Binder design against a plant ubiquitin-like domain

The target was a ubiquitin-like domain-containing protein from a flowering plant (Mesangiospermae), possibly a single domain of a longer chain. Its binding site was a face of beta sheet and the neighbouring loops.

Target sequence: MRKRLMQAMYIRVKRNKTTYFIQCDPTETTLSIKQKLHSLVDQPPGNQQLILLATTEVVLDDSKTLADQKVENDAVVALTLRKGFVLL

Starting design, a 63-residue minibinder: MTAFEKLLPKVLKKVKGKSEKEQQETLDDYKNAPPKIQRQLQEIIALIAEQNGVDTGGFNPNQ

Co-folded model of the target and the binder:
Amino acid sequence: MRKRLMQAMYIRVKRNKTTYFIQCDPTETTLSIKQKLHSLVDQPPGNQQLILLATTEVVLDDSKTLADQKVENDAVVALTLRKGFVLL
Amino acid sequence: MTAFEKLLPKVLKKVKGKSEKEQQETLDDYKNAPPKIQRQLQEIIALIAEQNGVDTGGFNPNQ
Repeated sequence: MRKRLMQAMYIRVKRNKTTYFIQCDPTETTLSIKQKLHSLVDQPPGNQQLILLATTEVVLDDSKTLADQKVENDAVVALTLRKGFVLL
Repeated sequence: MTAFEKLLPKVLKKVKGKSEKEQQETLDDYKNAPPKIQRQLQEIIALIAEQNGVDTGGFNPNQ
């Protein structure tokens, strides 16, 4: 598979007191970021919520790109984990 | 101060014009991270530096 020439960037994903540096590019979706986080936090994307911490807090949408949501290089993104969501 | 700790602020200034305070915040996060996570940022910053014409001063994350 040919590797695309990309504008490399990263975000600082913060969970509890831990920071993860996630390499990405502006055209990636939020879902793609959650897939990268899956192995780092041992939680599937469906249990993850990413919140951009900019001037306001914006919950990132799985289907939108980082560029669409104005996520910039070195952005701080909070990660929260869904606990115990069970359909009974 | 390591070669990477000198490179990181240069890259942040170049690509987004980050203030010295914002640069220090990222550096603090890096210094407090475990070695595996520190290596991830080193690889990322080396790539960004190359793409943006920032002189790495010979920094190589694989060393």

Structures and outcomes alike were computed rather than measured, so everything said here about binding is a prediction.

The target's sheet presented the aromatic rings of Tyr10, Tyr20 and Phe21 and the positive charges of Arg12 and Lys14. One flanking loop carried Gln7 and Ala8, and another Glu72, Asn73 and Asp74. The binder's first helix met the latter loop, its second reached the positive charges, and its third lay across the aromatic rings.

1. The first round changed binder leucine 47 to glutamate, in the third helix, where the leucine rested against target Ala8. The edit was predicted to weaken binding and was dropped. The glutamate still touched Ala8 and added a hydrogen bond to target Gln23, which probably did not repay the cost of partly shielding a charge from water.

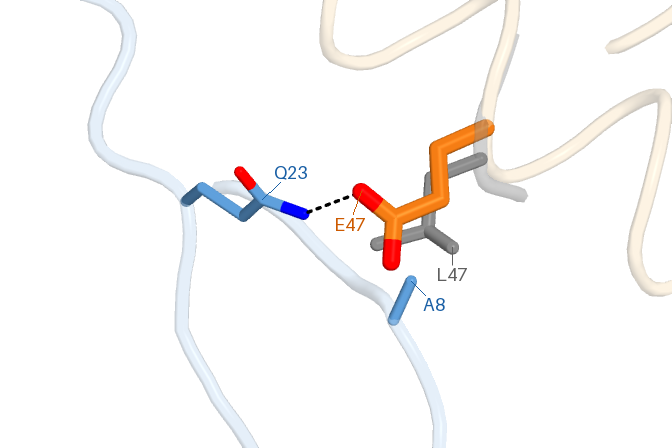
Binder leucine 47 to glutamate beside target Ala8 and Gln23, with the old side chain gray, the new one orange and target residues blue. Dashes in these pictures mark polar contacts in a single prediction; the text follows the consensus of the predictions, so the two can differ.

2. Two edits came together in the binder's second helix: aspartate 29 to phenylalanine and tyrosine 30 to leucine. The aspartate formed salt bridges with target Arg12 and Lys14 and touched Thr19, while the tyrosine only grazed target Phe21. The variant badly underperformed the starting design in silico, and no reliable bound arrangement emerged. Losing the charge pairing was a likely cause, though the edits were not separated.

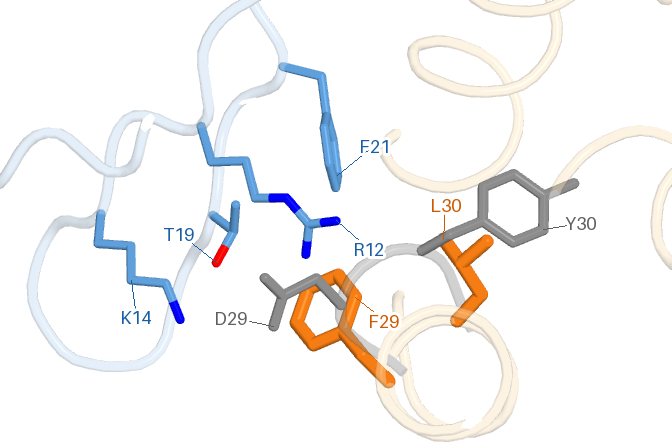
Binder aspartate 29 to phenylalanine and tyrosine 30 to leucine, with target Arg12, Lys14, Thr19 and Phe21.

3. Binder threonine 26 to valine altered a second-helix residue that lay against target Arg12 and Asp74 and hydrogen-bonded to the latter. The modelled interface deteriorated. Valine kept only the Arg12 contact, and binder Leu12 also parted from Asp74. Valine has nearly threonine's shape, with a methyl in place of the hydroxyl, so the missing hydrogen bond was the natural explanation.

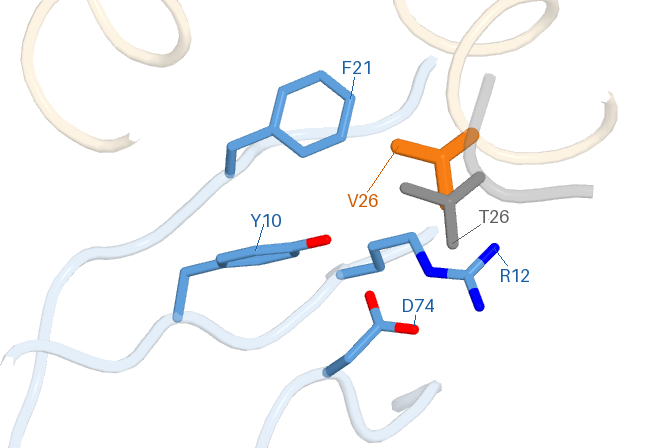
Binder threonine 26 to valine, with target Tyr10, Arg12, Phe21 and Asp74.

4. This round paired binder leucine 12 to tyrosine with tyrosine 30 to phenylalanine. Leu12, in the first helix, leaned on target Asp74, and Tyr30 brushed target Phe21. Together the edits were predicted to diminish binding sharply. Tyr12 hydrogen-bonded to target Arg12, and Phe30 remained peripheral. Binder Ile37 gained contact with target Leu40, but binder Thr26 came away from Asp74 and binder Ile44 from Phe21. The bulkier residue at position 12 may have displaced its neighbours, although either edit could have contributed.

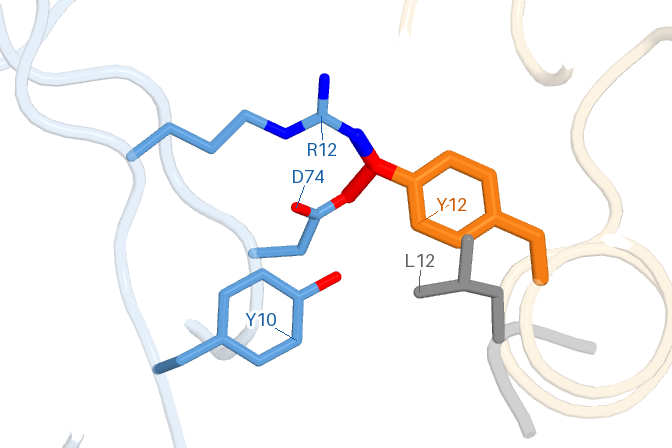
Binder leucine 12 to tyrosine, with target Tyr10, Arg12 and Asp74.

5. Next came binder leucine 8 to phenylalanine, in the first helix, and glutamine 40 to tryptophan, in the third. The old residues scarcely reached target Tyr10 and Phe21, respectively. The pair underperformed in silico. Both new rings settled against Phe21, and the tryptophan also met target Gln23, but the binder shifted. Its second helix gained contact with Phe21, while its Leu12 and Thr26 lost their packing against target Asp74 and its Leu41 left Tyr10. The added bulk apparently came at the expense of the existing fit.

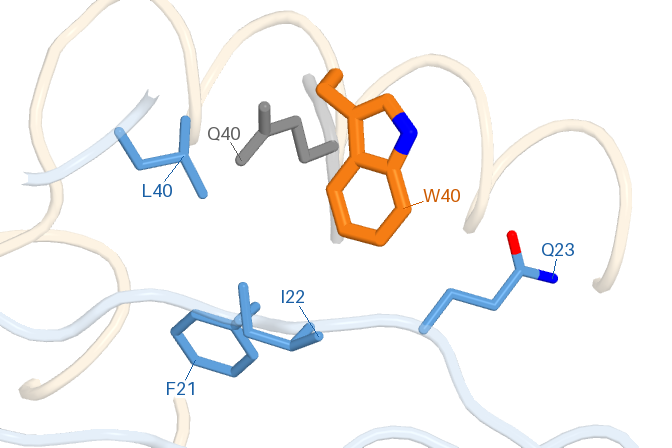
Binder glutamine 40 to tryptophan, with target Phe21, Ile22, Gln23 and Leu40.

6. Binder isoleucine 48 to lysine, still on the starting design, replaced a third-helix residue nestled against target Ala8, Met9 and Tyr10. Binding was predicted to weaken greatly. The lysine only skimmed Ala8, and although new contacts formed with target Thr19 and Phe21, binder Thr26 lost its hydrogen bond to target Asp74. A charge probably could not settle on this largely nonpolar patch, and the disturbance spread.

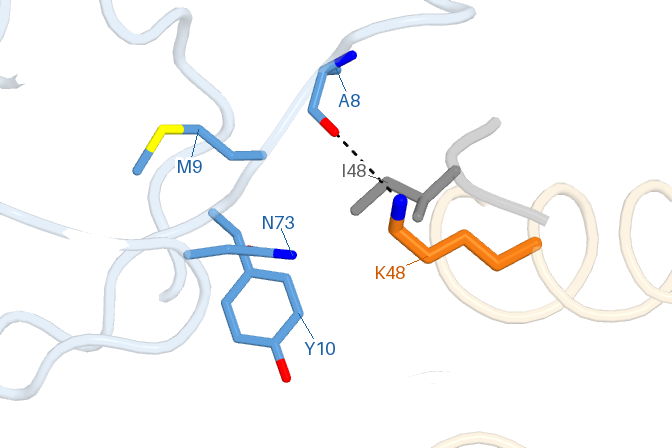
Binder isoleucine 48 to lysine, with target Ala8, Met9, Tyr10 and Asn73.

7. Binder isoleucine 37 to glutamine changed a residue early in the third helix that lay against target Tyr20 and Phe21. The edit was predicted to strengthen binding, and this became the best design so far. Glutamine kept the Tyr20 contact and hydrogen-bonded to the backbone of Phe21, while binder Pro34 came against target Thr18. The amide probably satisfied a backbone group on the strand that a hydrocarbon could only cover.

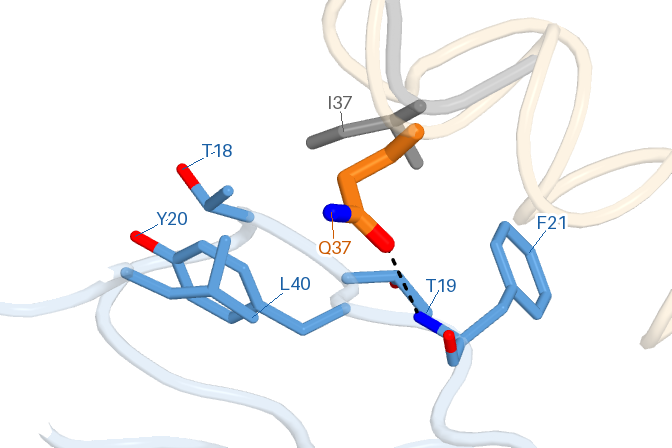
Binder isoleucine 37 to glutamine, with target Thr18, Thr19, Tyr20, Phe21 and Leu40.

8. With Gln37 carried forward, this round changed binder isoleucine 44 to methionine, midway along the third helix and against target Tyr10, Phe21 and Gln23. The modelled interface deteriorated. Methionine touched the same residues, so the local contacts did not explain the result. Farther off, binder Lys18 lost a hydrogen bond to the backbone of target Asn73, and ordering a more flexible side chain may also have had a cost.

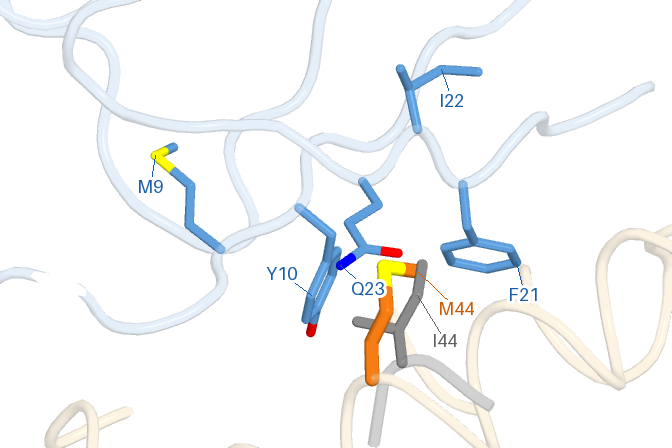
Binder isoleucine 44 to methionine, with target Met9, Tyr10, Phe21, Ile22 and Gln23.

9. Binder threonine 56 to proline fell in the loop after the third helix, where the threonine had no lasting contact with the target. Predicted binding was essentially unchanged, and the edit was not kept. Proline likewise stayed clear of the target. The bond from binder Lys18 to target Asn73 disappeared here too, suggesting that its loss alone mattered little.

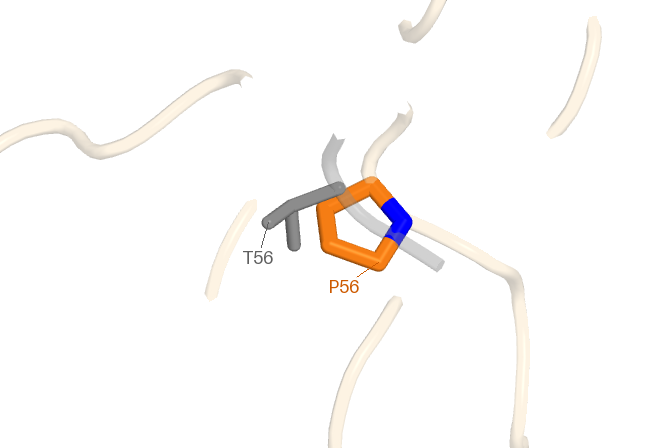
Binder threonine 56 to proline, with no target residue near enough to draw.

10. Binder glutamine 37 to phenylalanine replaced the residue that touched target Tyr20 and bonded to the backbone of Phe21. In silico, the variant underperformed the best design so far. The ring kept the Tyr20 contact but could not make the hydrogen bond, and binder Pro34 left target Thr18. Gains elsewhere, including a salt bridge from binder Lys16 to target Glu72, did not compensate. With both isoleucine and phenylalanine behind glutamine, this position appeared to reward hydrogen bonding over hydrophobic surface.

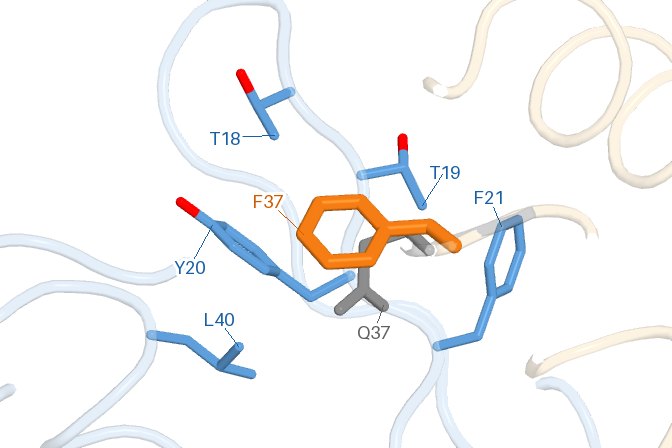
Binder glutamine 37 to phenylalanine, with target Thr18, Thr19, Tyr20, Phe21 and Leu40.

11. Binder threonine 26 to valine recurred, now alongside Gln37. The threonine still touched target Arg12 and Asp74 and hydrogen-bonded to Asp74. The edit was predicted to diminish binding. Valine made only glancing contact with target Tyr10, Arg12 and Asp74, and binder Leu12 and Ile45 lost their packing. Binder Lys18 gained a salt bridge to Asp74, but that seemed no substitute for the hydroxyl.

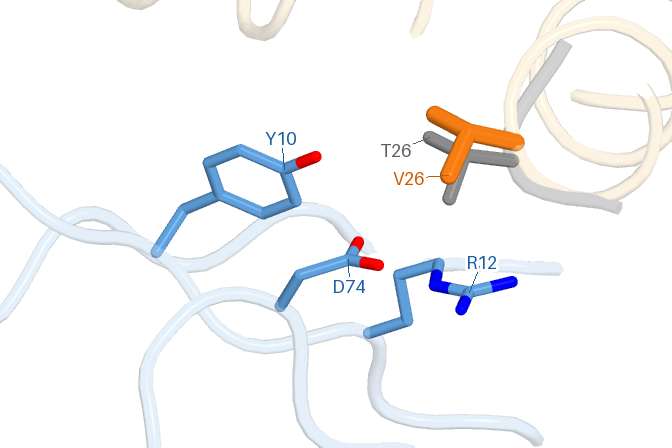
Binder threonine 26 to valine, with target Tyr10, Arg12 and Asp74.

12. This round combined binder leucine 12 to phenylalanine with leucine 41 to lysine. Leu12 touched target Asp74, and Leu41, in the third helix, sat against target Tyr10 and Phe21. The pair was predicted to weaken binding severely, and the binder could not be placed with confidence. Burying a charge against the aromatic rings was a plausible cause, but crowding at position 12 could not be excluded.

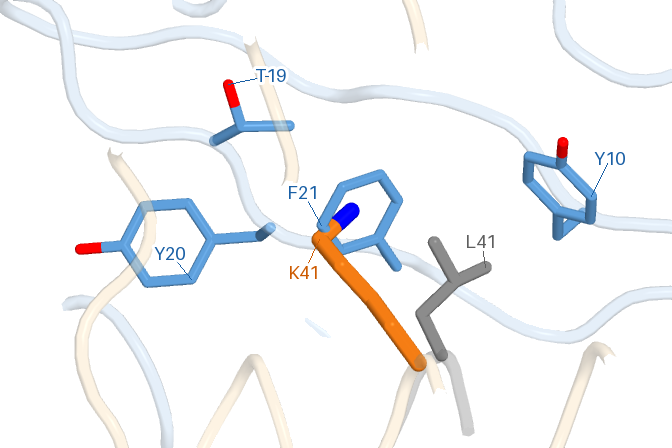
Binder leucine 41 to lysine, overlaid on the earlier design's pose, with target Tyr10, Thr19, Tyr20 and Phe21.

13. Binder lysine 16 to tyrosine altered a first-helix residue that, in the best design so far, rested only against target Asn73. The modelled interface improved, and the tyrosine was carried forward. It kept that packing and added a hydrogen bond to Asn73. The lysine's initial salt bridge with target Glu72 was already absent, so giving up the charge probably cost little, while the new bond or the ring's broader surface may have helped.

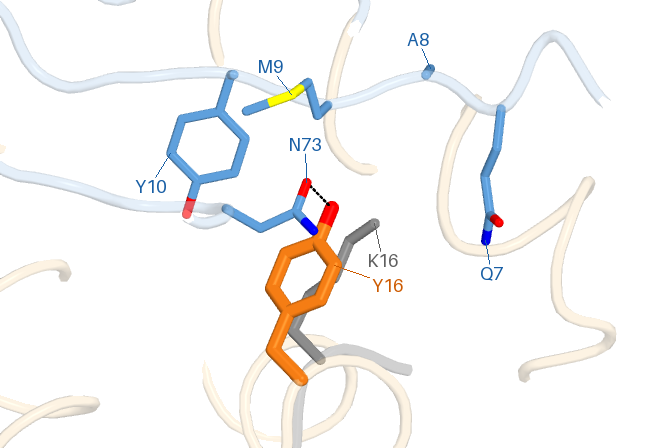
Binder lysine 16 to tyrosine, with target Gln7, Ala8, Met9, Tyr10 and Asn73.

14. Binder glutamate 50 to lysine reversed a third-helix charge that had no persistent partner on the target. Predicted binding stayed about level, so the glutamate remained. The lysine found no partner either, as expected of a position facing solvent. Binder Asn52 lost a hydrogen bond to target Gln7 without evident cost.

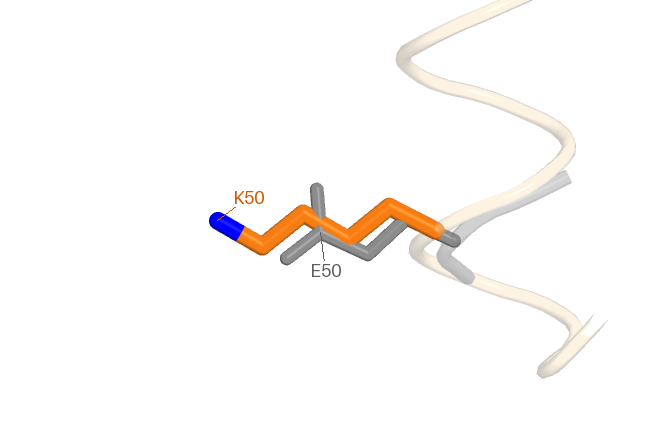
Binder glutamate 50 to lysine, with no target residue near enough to draw.

15. Binder isoleucine 48 to phenylalanine enlarged a side chain then lying against target Ala8 and Tyr10. This variant underperformed in silico. The ring touched target Ala8 and Met9 but not Tyr10. Along the same helix, binder Ile45 left Tyr10, Leu47 left Ala8, and Gln51 lost its bond to the Ala8 backbone. Taken with the lysine result, this suggested that the position needed a compact shape as well as nonpolar character.

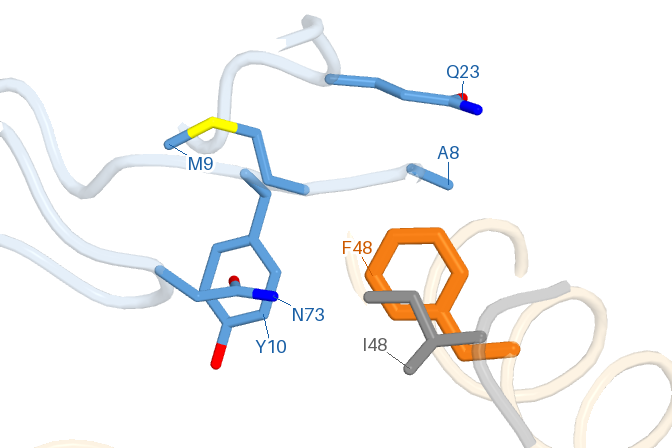
Binder isoleucine 48 to phenylalanine, with target Ala8, Met9, Tyr10, Gln23 and Asn73.

16. The binder's second helix received glutamate 25 to aspartate and aspartate 29 to leucine. Glu25 hardly reached target Arg12, whereas Asp29 paired with Arg12 and Lys14 and touched Thr19. Binding was predicted to diminish drastically, and no dependable pose was found. Both variants lacking Asp29 had now behaved this way, which pointed to its salt bridges as an anchor, although each carried a second edit.

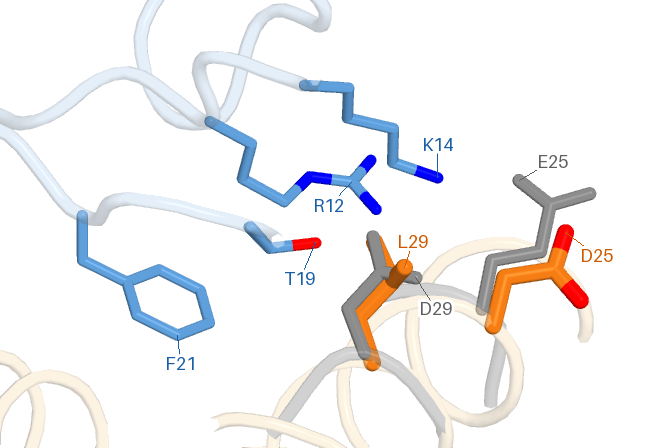
Binder aspartate 29 to leucine and glutamate 25 to aspartate, overlaid on the earlier design's pose, with target Arg12, Lys14, Thr19 and Phe21.

17. The binder's first helix received alanine 3 to lysine and tyrosine 16 to methionine. Ala3 had no regular contact with the target, while Tyr16 touched and hydrogen-bonded to target Asn73. The pair was predicted to boost binding, and both edits entered the best design so far. Lys3 stayed off the interface. Met16 gave up the hydrogen bond but lay against both Asn73 and target Tyr10. Its flexible, nonpolar chain may have fitted that space better, though an indirect contribution from Lys3 remained possible.

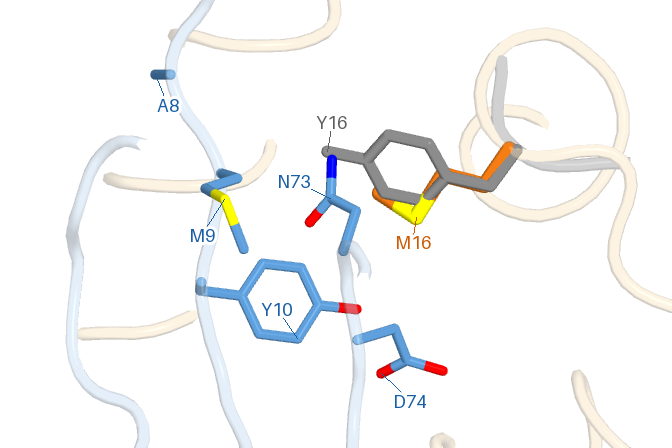
Binder tyrosine 16 to methionine, with target Ala8, Met9, Tyr10, Asn73 and Asp74.

18. Binder leucine 12 to glutamate came with glutamine 51 to methionine. The leucine rested on target Asp74, and the glutamine, late in the third helix, hydrogen-bonded to the backbone of target Ala8. The modelled interface deteriorated markedly. Glu12 formed a salt bridge with target Arg12 but sat close to the negative Asp74, while Met51 traded the backbone bond for contact with target Gln7. Binder Met16 and Lys18 lost their hold on target Asn73, and binder Thr26 its bond to Asp74. Charge repulsion and the missing amide could both have been responsible.

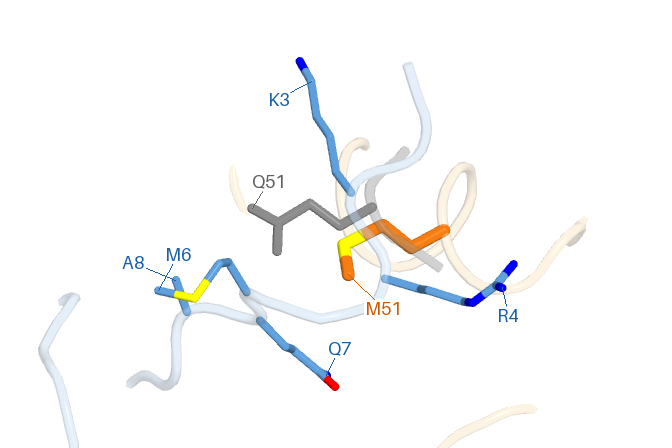
Binder glutamine 51 to methionine, with target Lys3, Arg4, Met6, Gln7 and Ala8.

19. This round changed binder glutamine 40 to leucine and glutamine 51 to leucine. Gln40 by now lay against target Phe21, and Gln51 bonded to the backbone of target Ala8. The edits were predicted to weaken binding and were discarded. Each leucine only brushed the glutamine's former partner, and binder Pro34, Ile44 and Asn52 lost contacts with target Thr18, Phe21 and Gln7, respectively. Leucine's shorter reach and lack of an amide probably mattered at one or both positions.

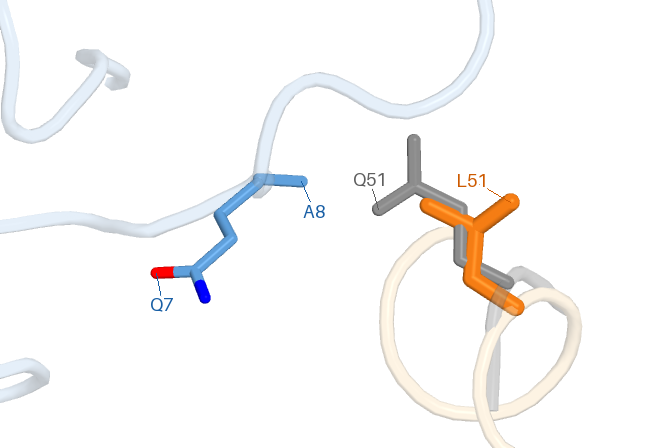
Binder glutamine 51 to leucine, with target Gln7 and Ala8.

The best design overall came from round 17 and differed from the start by alanine 3 to lysine, lysine 16 to methionine and isoleucine 37 to glutamine. It far outperformed the starting design in silico, and its interface was predicted with confidence.

Final sequence: MTKFEKLLPKVLKKVMGKSEKEQQETLDDYKNAPPKQQRQLQEIIALIAEQNGVDTGGFNPNQ

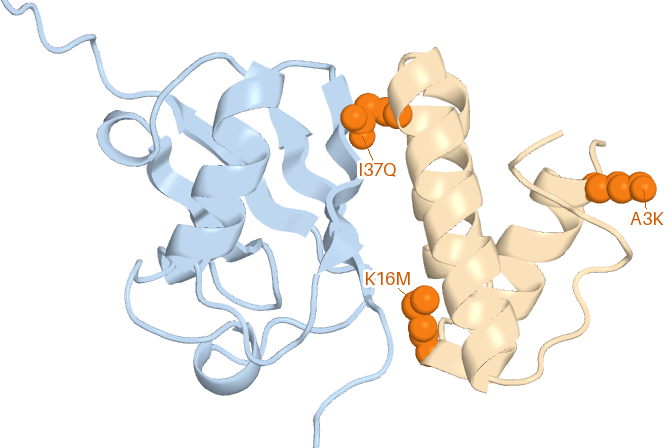
The whole final complex, with the target pale blue, the binder pale orange and the side chains that differ from the start as orange spheres.

For this target, the predictions favored an aliphatic strip on the binder, made of Leu41, Ile44, Ile45, Leu47 and Ile48, over target Ala8, Tyr10 and Phe21. Around it they favored well-placed polar groups: binder Gln37 bonding to the backbone of target Phe21, and the hydroxyl of binder Thr26 engaging target Arg12 and Asp74. On the evidence of paired edits only, they also favored binder Asp29 opposite target Arg12 and Lys14, Gln51 at the backbone of target Ala8, Leu12 beside target Asp74, and Met16 spanning target Tyr10 and Asn73.

The predictions argued against charges in the aliphatic strip, methionine at binder position 44, an aromatic ring at 48, and nonpolar replacements at 26 or 37. Less certainly, they disfavored nonpolar residues at 29 or 51, bulky or acidic ones at 12, and large rings at 8 and 40 together. They preferred a binder that covered the target's aromatic face with compact side chains and gave the polar groups around it a partner.